The target is the small subunit of molybdopterin synthase from Nitrososphaeria, or possibly one domain of it.

Target sequence: MTSQLMPKIRVTVLYFAQIHETTRKKQETMELSTNTSIKDLVSIILTRYPNIKNIKNVKISVNYHIVNSNSNPILKNDDEVALLPPISGG

Starting nanobody, numbered sequentially along the chain: ELQLVESGGGLVQAGGSLTVSCAASGRTSGIISMGWSRQAPGKERELVAVIPSGGSTYYADTVKGRFTISRDNAKNTLYLQMNSLKPEDTAMYYCAAVRLEYGDKTYWGQGTQVTVSG

The two are predicted to dock like this:
């Protein structure tokens, strides 16, 4: 049954290292509107988890492929999006 | 500097409706998303809804179908229309804005209390 009157997609977000520690989740499924971009998703995540720090240094992958920082692809249903912070000693 | 001021909270009967607003002023450029969070006494703050600058909306499962986020860019005002309110929706509702600067900064308003009796 349709709710919100707009088509939806479902993506899985994977949280690693200090992002996992901050969200207290290894992953979660998010229901998003169609036409949601990677940058939109990141802004939703930052609004949800305001304690995430240094997001500009975090690499993003979609389905195991790193997304160039200058690109902003539109998410598709069943995409896996990983937030990959830089390697650190912490 | 960016300031967020919420208004429109109050006491409402279960099943009722209420709209809260958030006026943004000051340094409003560079905002990548605005949203609403809420915190009930003794509970963690939880996200309610987000509207990124790209326009697609996100809702927490607990409010889907009942709440609608919107924004009026000309007035720099964010709205949350709350329908079919339940006692569990009782909380301080905070406006949030995210600016993507070095250091990733989230700005919060002081909140507006919504109390649902019933």
């Amino acid at each position: 049954m349709t709710s919100q009157l707009m088509p939806k997609i479902r993506v899985t977000v994977l949280y690693f290292a200090q992002i996992h520690e901050t969200t207290r989740k290894k992953q979660e499924t998010m229901e998003l509107s169609t036409n949601t971009s990677i940058k939109d998703l990141v802004s939703i995540i930052l609004t949800r988890y305001p304690n995430i720090k240094n997001i500009k240094n975090v690499k993003i992958s979609v389905n195991y492929h790193i997304v160039n920082s200058n690109s902003n692809p539109i998410l598709k249903n069943d995409d896996e999006v990983a937030l990959l912070p830089p390697i650190s000693g912490g | 500097e960016l300031q967020l001021v919420e208004s429109g909270g109050g006491l409402v009967q279960a099943g009722g409706s209420l709209t809260v607003s958030c006026a943004a002023s000051g340094r409003t450029s560079g905002i990548i998303s605005m949203g609403w969070s809420r915190q009930a006494p003794g509970k963690e703050r939880e996200l309610v809804a987000v509207i990124p600058s790209g326009g697609s909306t996100y809702y927490a499962d607990t409010v889907k179908g009942r709440f609608t986020i919107s924004r009026d860019n000309a007035k720099n005002t964010l709205y949350l229309q709350m329908n079919s309110l339940k006692p569990e929706d009782t909380a301080m509702y905070y406006c949030a804005a995210v600016r993507l600067e070095y250091g990733d900064k989230t700005y919060w308003g002081q909140g507006t209390q919504v109390t649902v009796s019933g």

All structures and shifts in binding described here are computed predictions, and none has been checked by measurement.

The first round pairs p.Pro52Phe in CDR2 with p.Glu101Asp in CDR3. The binder's Pro52 rests against target Asp40 and Ile44, while its Glu101 has no lasting contact. Were the binder to take on both changes, the predicted result would be a large improvement in binding, so this becomes the current lead. Phe52 meets the same helical residues, and Asp101 still has no steady partner. The pose shifts: among other adjustments, binder Ile32 reaches target Lys39, and binder Ser33 moves its hydrogen bond from target Thr47 to Ser43. The larger ring probably covers Ile44 better, although neither change is tested alone.

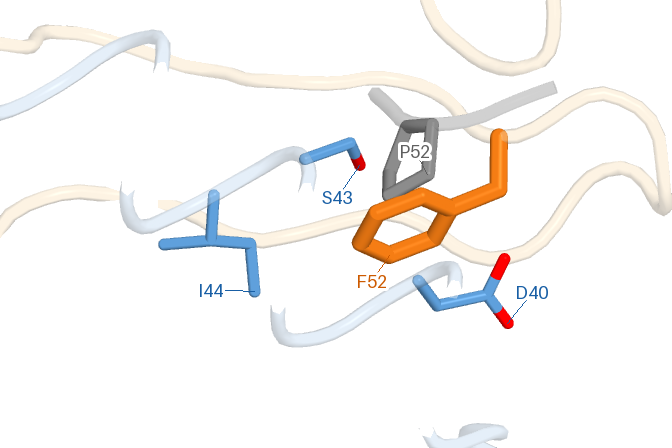
The p.Pro52Phe change, with the old side chain gray, the new one orange, and target Asp40, Ser43 and Ile44 blue. In every panel, a dashed line is a polar contact in that particular model; the text counts only contacts that most of the models share.

Next, p.Asp104Pro replaces a CDR3 residue that touches target Ile55 and Lys56 and hydrogen-bonds to the Lys56 backbone. Following this change, the modelled complex shows essentially unchanged binding, and the current lead stays. Proline keeps both neighbours without that bond, while binder Thr106 gains one to the backbone of target Leu46. The aspartate's bond therefore seems replaceable.

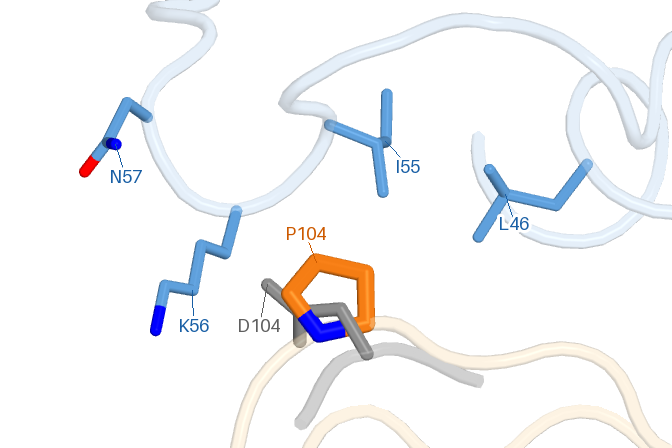
The p.Asp104Pro change beside target Leu46, Ile55 and Lys56.

In CDR2, p.Val50Gln comes with p.Tyr59Leu. The valine lies against target Thr47, and the tyrosine has no steady contact. With these changes, the binder is expected to bind far less tightly, and both are dropped. No reliable pose emerges, so contacts cannot show which change is responsible.

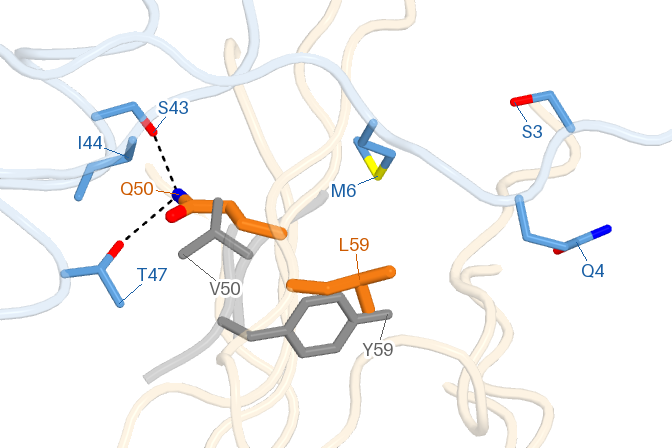
The p.Val50Gln and p.Tyr59Leu changes with target Met6, Ser43, Ile44 and Thr47.

The change p.Leu100Tyr alters a CDR3 leucine that sits against target Lys39 and Val42. If it is made, the binder is predicted to bind worse, so leucine stays. Tyrosine touches the same residues, and the contacts leave the loss unexplained.

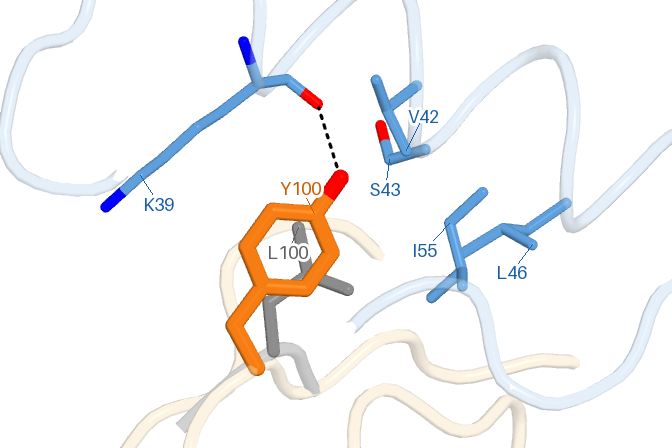
The p.Leu100Tyr change near target Lys39 and Val42.

The next round applies p.Gly55Ile to a CDR2 glycine with no stable target contact. Were the binder to adopt it, the computed result would be a large loss of binding, and it is set aside. The binder cannot be placed with confidence. The loop may need backbone angles that glycine allows and a branched residue resists.

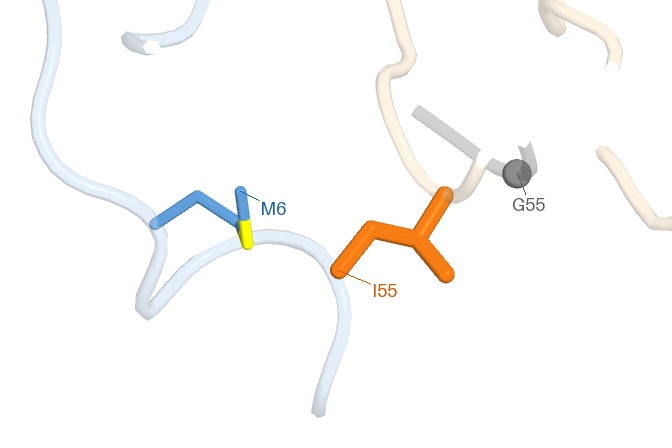
The p.Gly55Ile change with target Met6.

In CDR3, p.Val98His replaces a valine that leans on target Ser43. Following this change, the complex shows severely impaired predicted binding, and valine is retained. There is no dependable pose to inspect, but a larger, polar ring may fit poorly so close to the target helix.

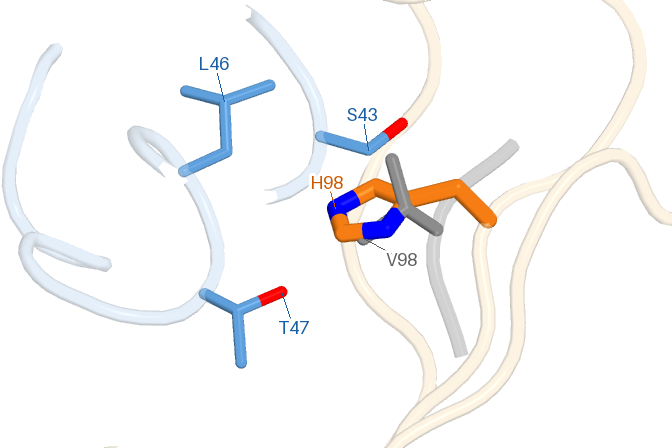
The p.Val98His change beside target Ser43, Leu46 and Thr47.

The change p.Asp104Phe returns to the aspartate that contacts target Ile55 and Lys56. With it, the binder is expected to bind more tightly, and the variant becomes the current lead. Phe104 gives up those loop contacts and settles against target Lys39, Val42 and Leu46. The valine, the leucine and the lysine's carbon chain offer a nonpolar surface, which plausibly rewards an aromatic ring.

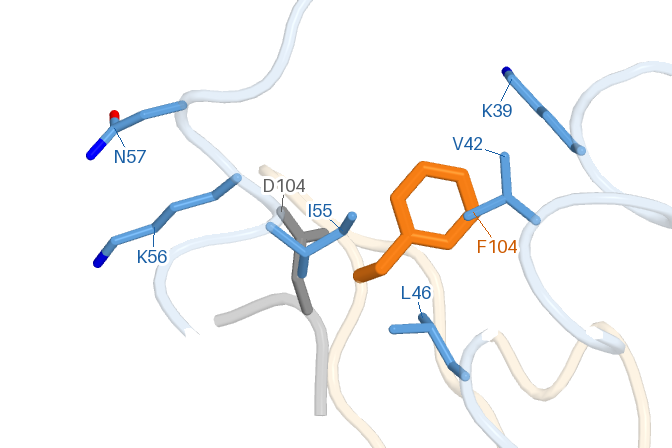
The p.Asp104Phe change among target Lys39, Val42, Leu46, Ile55 and Lys56.

On this background comes p.Leu100Tyr again, with the leucine now touching only target Lys39. If the change is made here, the binder is predicted to bind better, and it joins the current lead. Tyr100 keeps that contact and hydrogen-bonds to the backbone of target Ser69, while binder Val98 reaches target Leu46. Only Phe104 distinguishes this background from the earlier one, so the benefit appears to depend on it. By covering target Val42, it may steer the tyrosine toward its new partner.

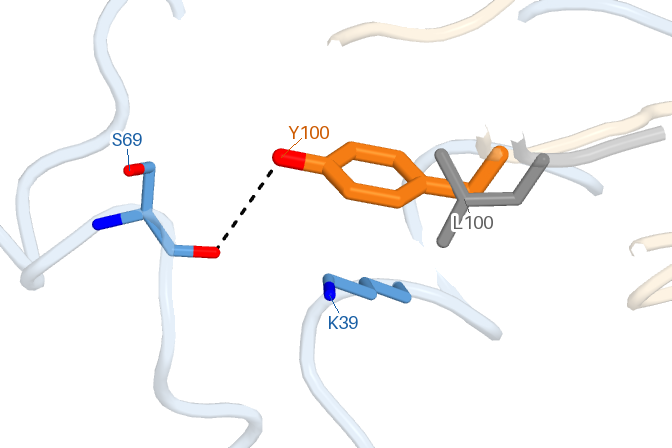
The p.Leu100Tyr change with target Lys39 and Ser69.

Next, p.Phe104Gly replaces the ring lying against target Lys39, Val42 and Leu46. Were the binder to take this on, the predicted result would be a large loss of binding, so Phe104 stays. No trustworthy pose is found. Glycine presumably leaves the nonpolar patch uncovered and loosens CDR3.

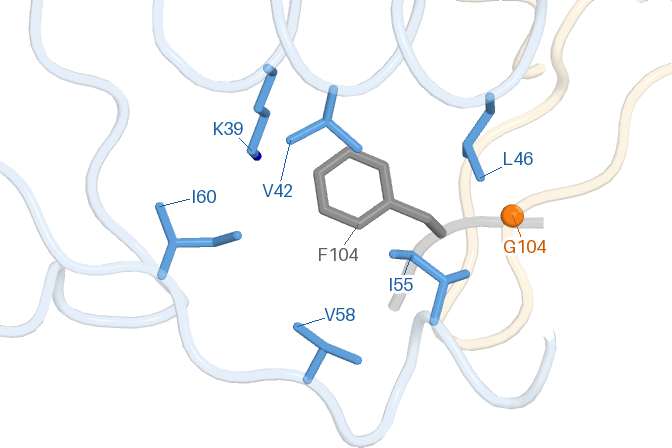
The p.Phe104Gly change near target Lys39, Val42 and Leu46.

The change p.Phe104Trp substitutes a larger ring for the phenylalanine on that patch. Following it, the modelled complex shows about the same binding, and the current lead stands. Tryptophan keeps the existing contacts and reaches target Ile55, and its backbone hydrogen-bonds to that of target Lys56. Phenylalanine apparently already covers the surface that matters.

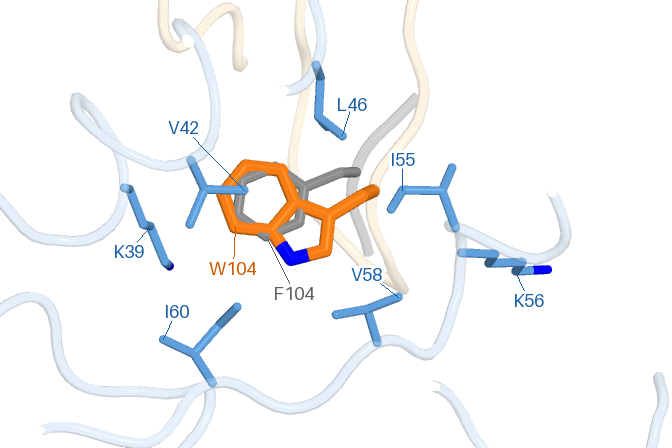
The p.Phe104Trp change among target Lys39, Val42, Leu46, Ile55 and Lys56.

Another round, p.Phe104Val, exchanges the same ring for a short, branched side chain. With valine, the binder is expected to bind far less tightly, and the change is rejected. Val104 touches target Leu46 and Ile55 but misses Lys39 and Val42, and binder Val98 loses target Leu46. Hydrophobic character without reach seems insufficient.

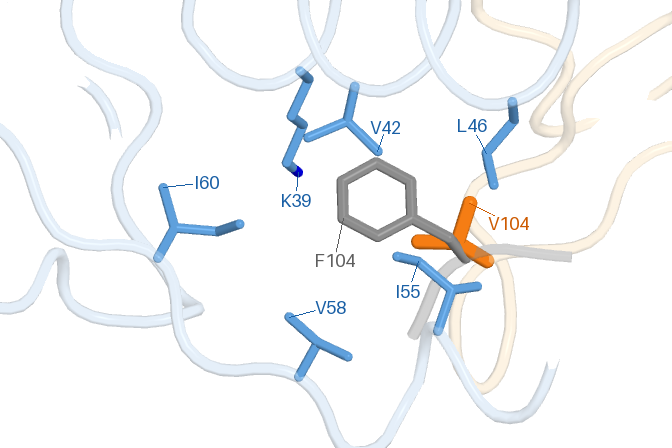
The p.Phe104Val change beside target Val42, Leu46 and Ile55.

Back in CDR2, p.Phe52Tyr adds a hydroxyl to the ring that meets target Asp40 and Ile44. If it is made, the binder is predicted to bind far worse, so Phe52 remains. Tyrosine keeps both neighbours, while binder Ile32 loses target Ser43. The hydroxyl may be costly to bury or may nudge the pose, but the contacts hardly explain so large a drop.

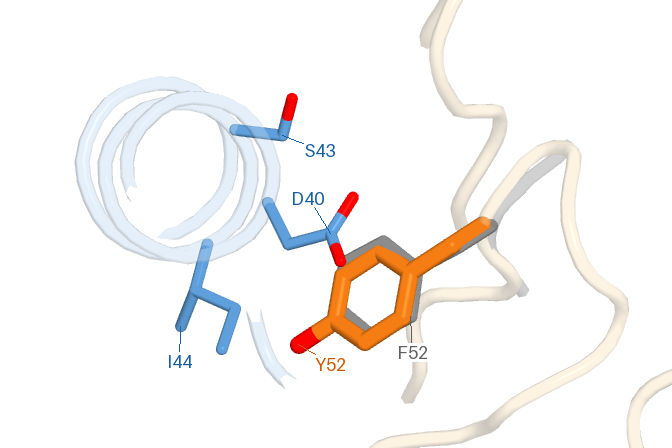
The p.Phe52Tyr change with target Asp40, Ser43 and Ile44.

The pair p.Phe52Ile and p.Phe104Ala alters the ring on target Asp40 and Ile44 together with the ring on target Lys39, Val42 and Leu46. Were the binder to adopt both, the computed result would be a large loss of binding, and neither is kept. The pose is uncertain. Reduced nonpolar coverage is a likely cause, though the two effects cannot be separated.

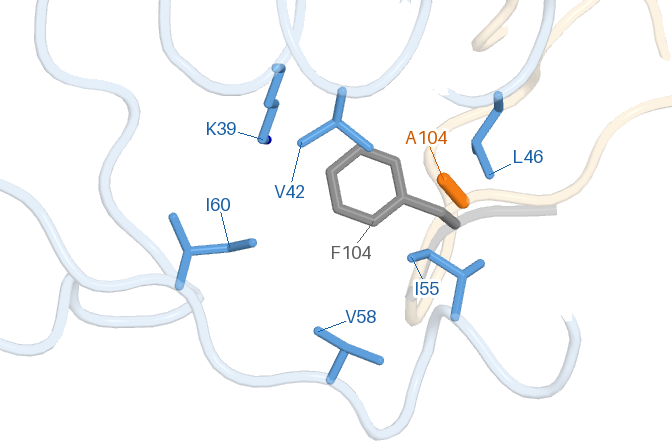
The p.Phe104Ala change near target Lys39, Val42 and Leu46.

The next round combines p.Val50Gln with p.Tyr58Phe in CDR2. The valine touches target Thr47, and the tyrosine spans target Met30, Leu32 and Ile44. Following these changes, the complex shows impaired predicted binding, and the current lead holds. Gln50 hydrogen-bonds to target Ser43 and Thr47 and touches Ile44, while Phe58 loses target Met30. Also lost are binder Ser37's hydrogen bond to the target Thr47 backbone, binder Glu44's salt bridge to target Arg24, and binder Val98's contact with target Leu46. The new bonds apparently fail to repay these losses, but neither change can be blamed alone.

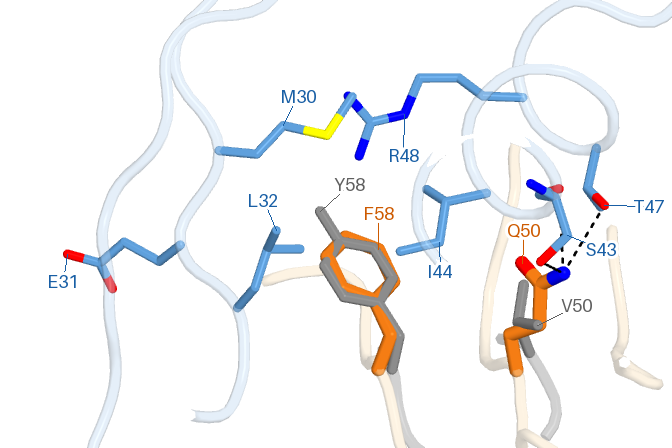
The p.Val50Gln and p.Tyr58Phe changes with target Met30, Leu32, Ser43, Ile44 and Thr47.

In CDR3, p.Phe104Gln puts a flexible, polar side chain in place of the ring on target Lys39, Val42 and Leu46. With this change, the binder is expected to bind far less tightly, and phenylalanine is kept. The pose is too uncertain to read contacts from, but an amide probably suits this nonpolar surface poorly.

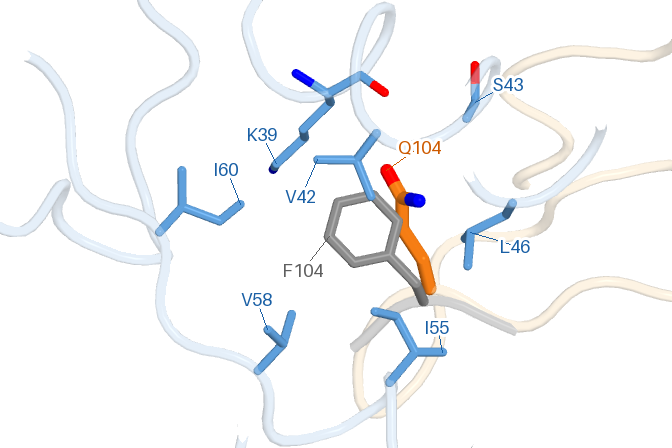
The p.Phe104Gln change, laid onto the earlier design's pose, near target Lys39, Val42 and Leu46.

The change p.Phe104Ile swaps the ring on the same patch for a branched aliphatic side chain. If it is made, the binder is predicted to bind worse, so the current lead stays. Ile104 touches target Val42, Leu46 and Ile55 but not Lys39, and binder Val98 loses target Leu46. Reaching Val42 may be why isoleucine costs less than valine.

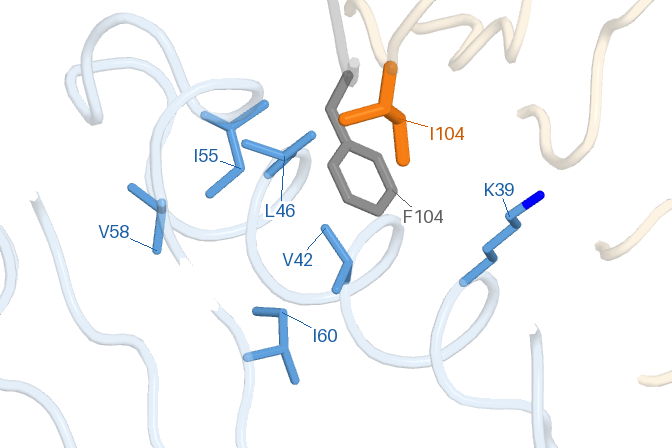
The p.Phe104Ile change among target Lys39, Val42, Leu46 and Ile55.

In CDR2, p.Val50Leu lengthens the side chain facing target Thr47. Were the binder to take it on, the computed result would be essentially no change in binding, and valine stays. Leucine additionally reaches target Ile44, but binder Ser37, Glu44 and Val98 lose the same interactions as with p.Val50Gln and p.Tyr58Phe. The local gain and the losses elsewhere may cancel.

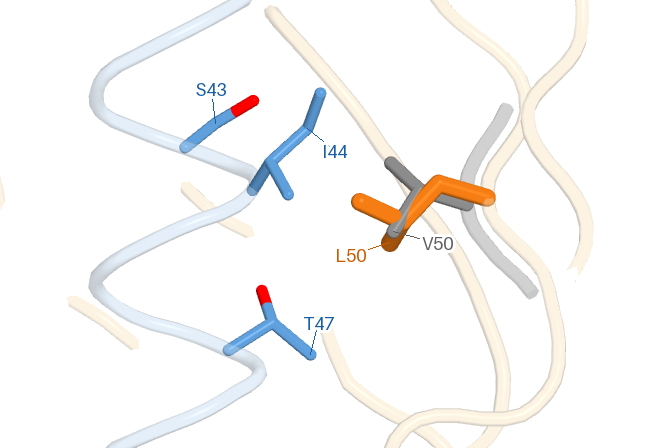
The p.Val50Leu change beside target Ser43, Ile44 and Thr47.

Another round pairs p.Tyr102Asp with p.Phe104Ile in CDR3. The tyrosine only grazes target Lys56, while the phenylalanine covers target Lys39, Val42 and Leu46. Following these changes, the modelled complex shows impaired binding, and neither is kept. Asp102 is just as marginal a neighbour of Lys56, and the other contacts shift as with p.Phe104Ile alone, so the isoleucine probably accounts for the loss.

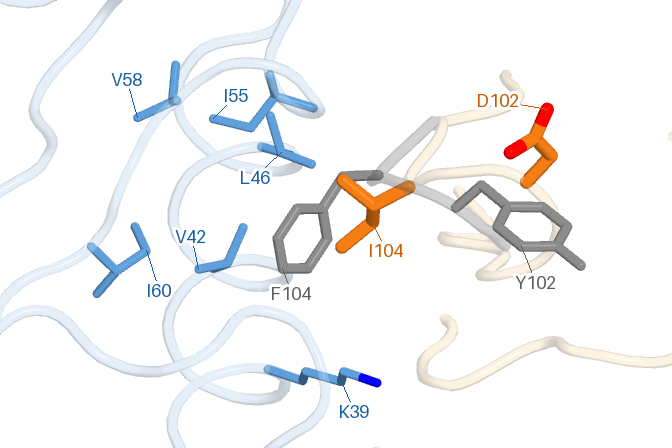
The p.Phe104Ile and p.Tyr102Asp changes with target Lys39, Val42, Leu46 and Ile55.

The best design overall carries p.Pro52Phe, p.Leu100Tyr, p.Glu101Asp and p.Asp104Phe. It has a confidently modelled interface and is predicted to bind far better than the starting nanobody.

Final sequence: ELQLVESGGGLVQAGGSLTVSCAASGRTSGIISMGWSRQAPGKERELVAVIFSGGSTYYADTVKGRFTISRDNAKNTLYLQMNSLKPEDTAMYYCAAVRYDYGFKTYWGQGTQVTVSG

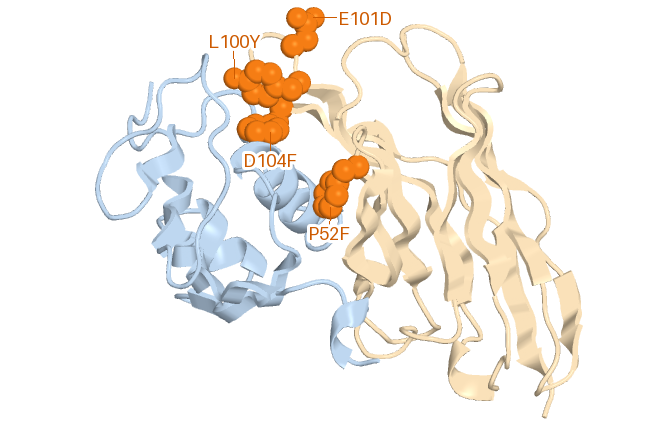
The whole final complex, with the target pale blue, the binder pale orange, and side chains that differ from the start as orange spheres.

The predictions favor a binder that covers the target helix from Lys39 to Thr47 with well-fitted, largely nonpolar side chains. Binder position 104 needs a large aromatic ring over target Lys39, Val42 and Leu46: phenylalanine and tryptophan serve about equally, isoleucine less well, and valine, glycine and glutamine poorly. With Phe104 present, tyrosine is favored at position 100, where it reaches the target Ser69 backbone. Position 52 does best with phenylalanine against target Asp40 and Ile44, and position 50 accepts valine or leucine beside target Thr47. Binder Tyr58 extends the interface to target Met30 and Leu32, though its contribution is never isolated. The predictions also argue against tyrosine at binder position 52, histidine at 98 and isoleucine in place of Gly55, even though that glycine has no lasting contact with the target.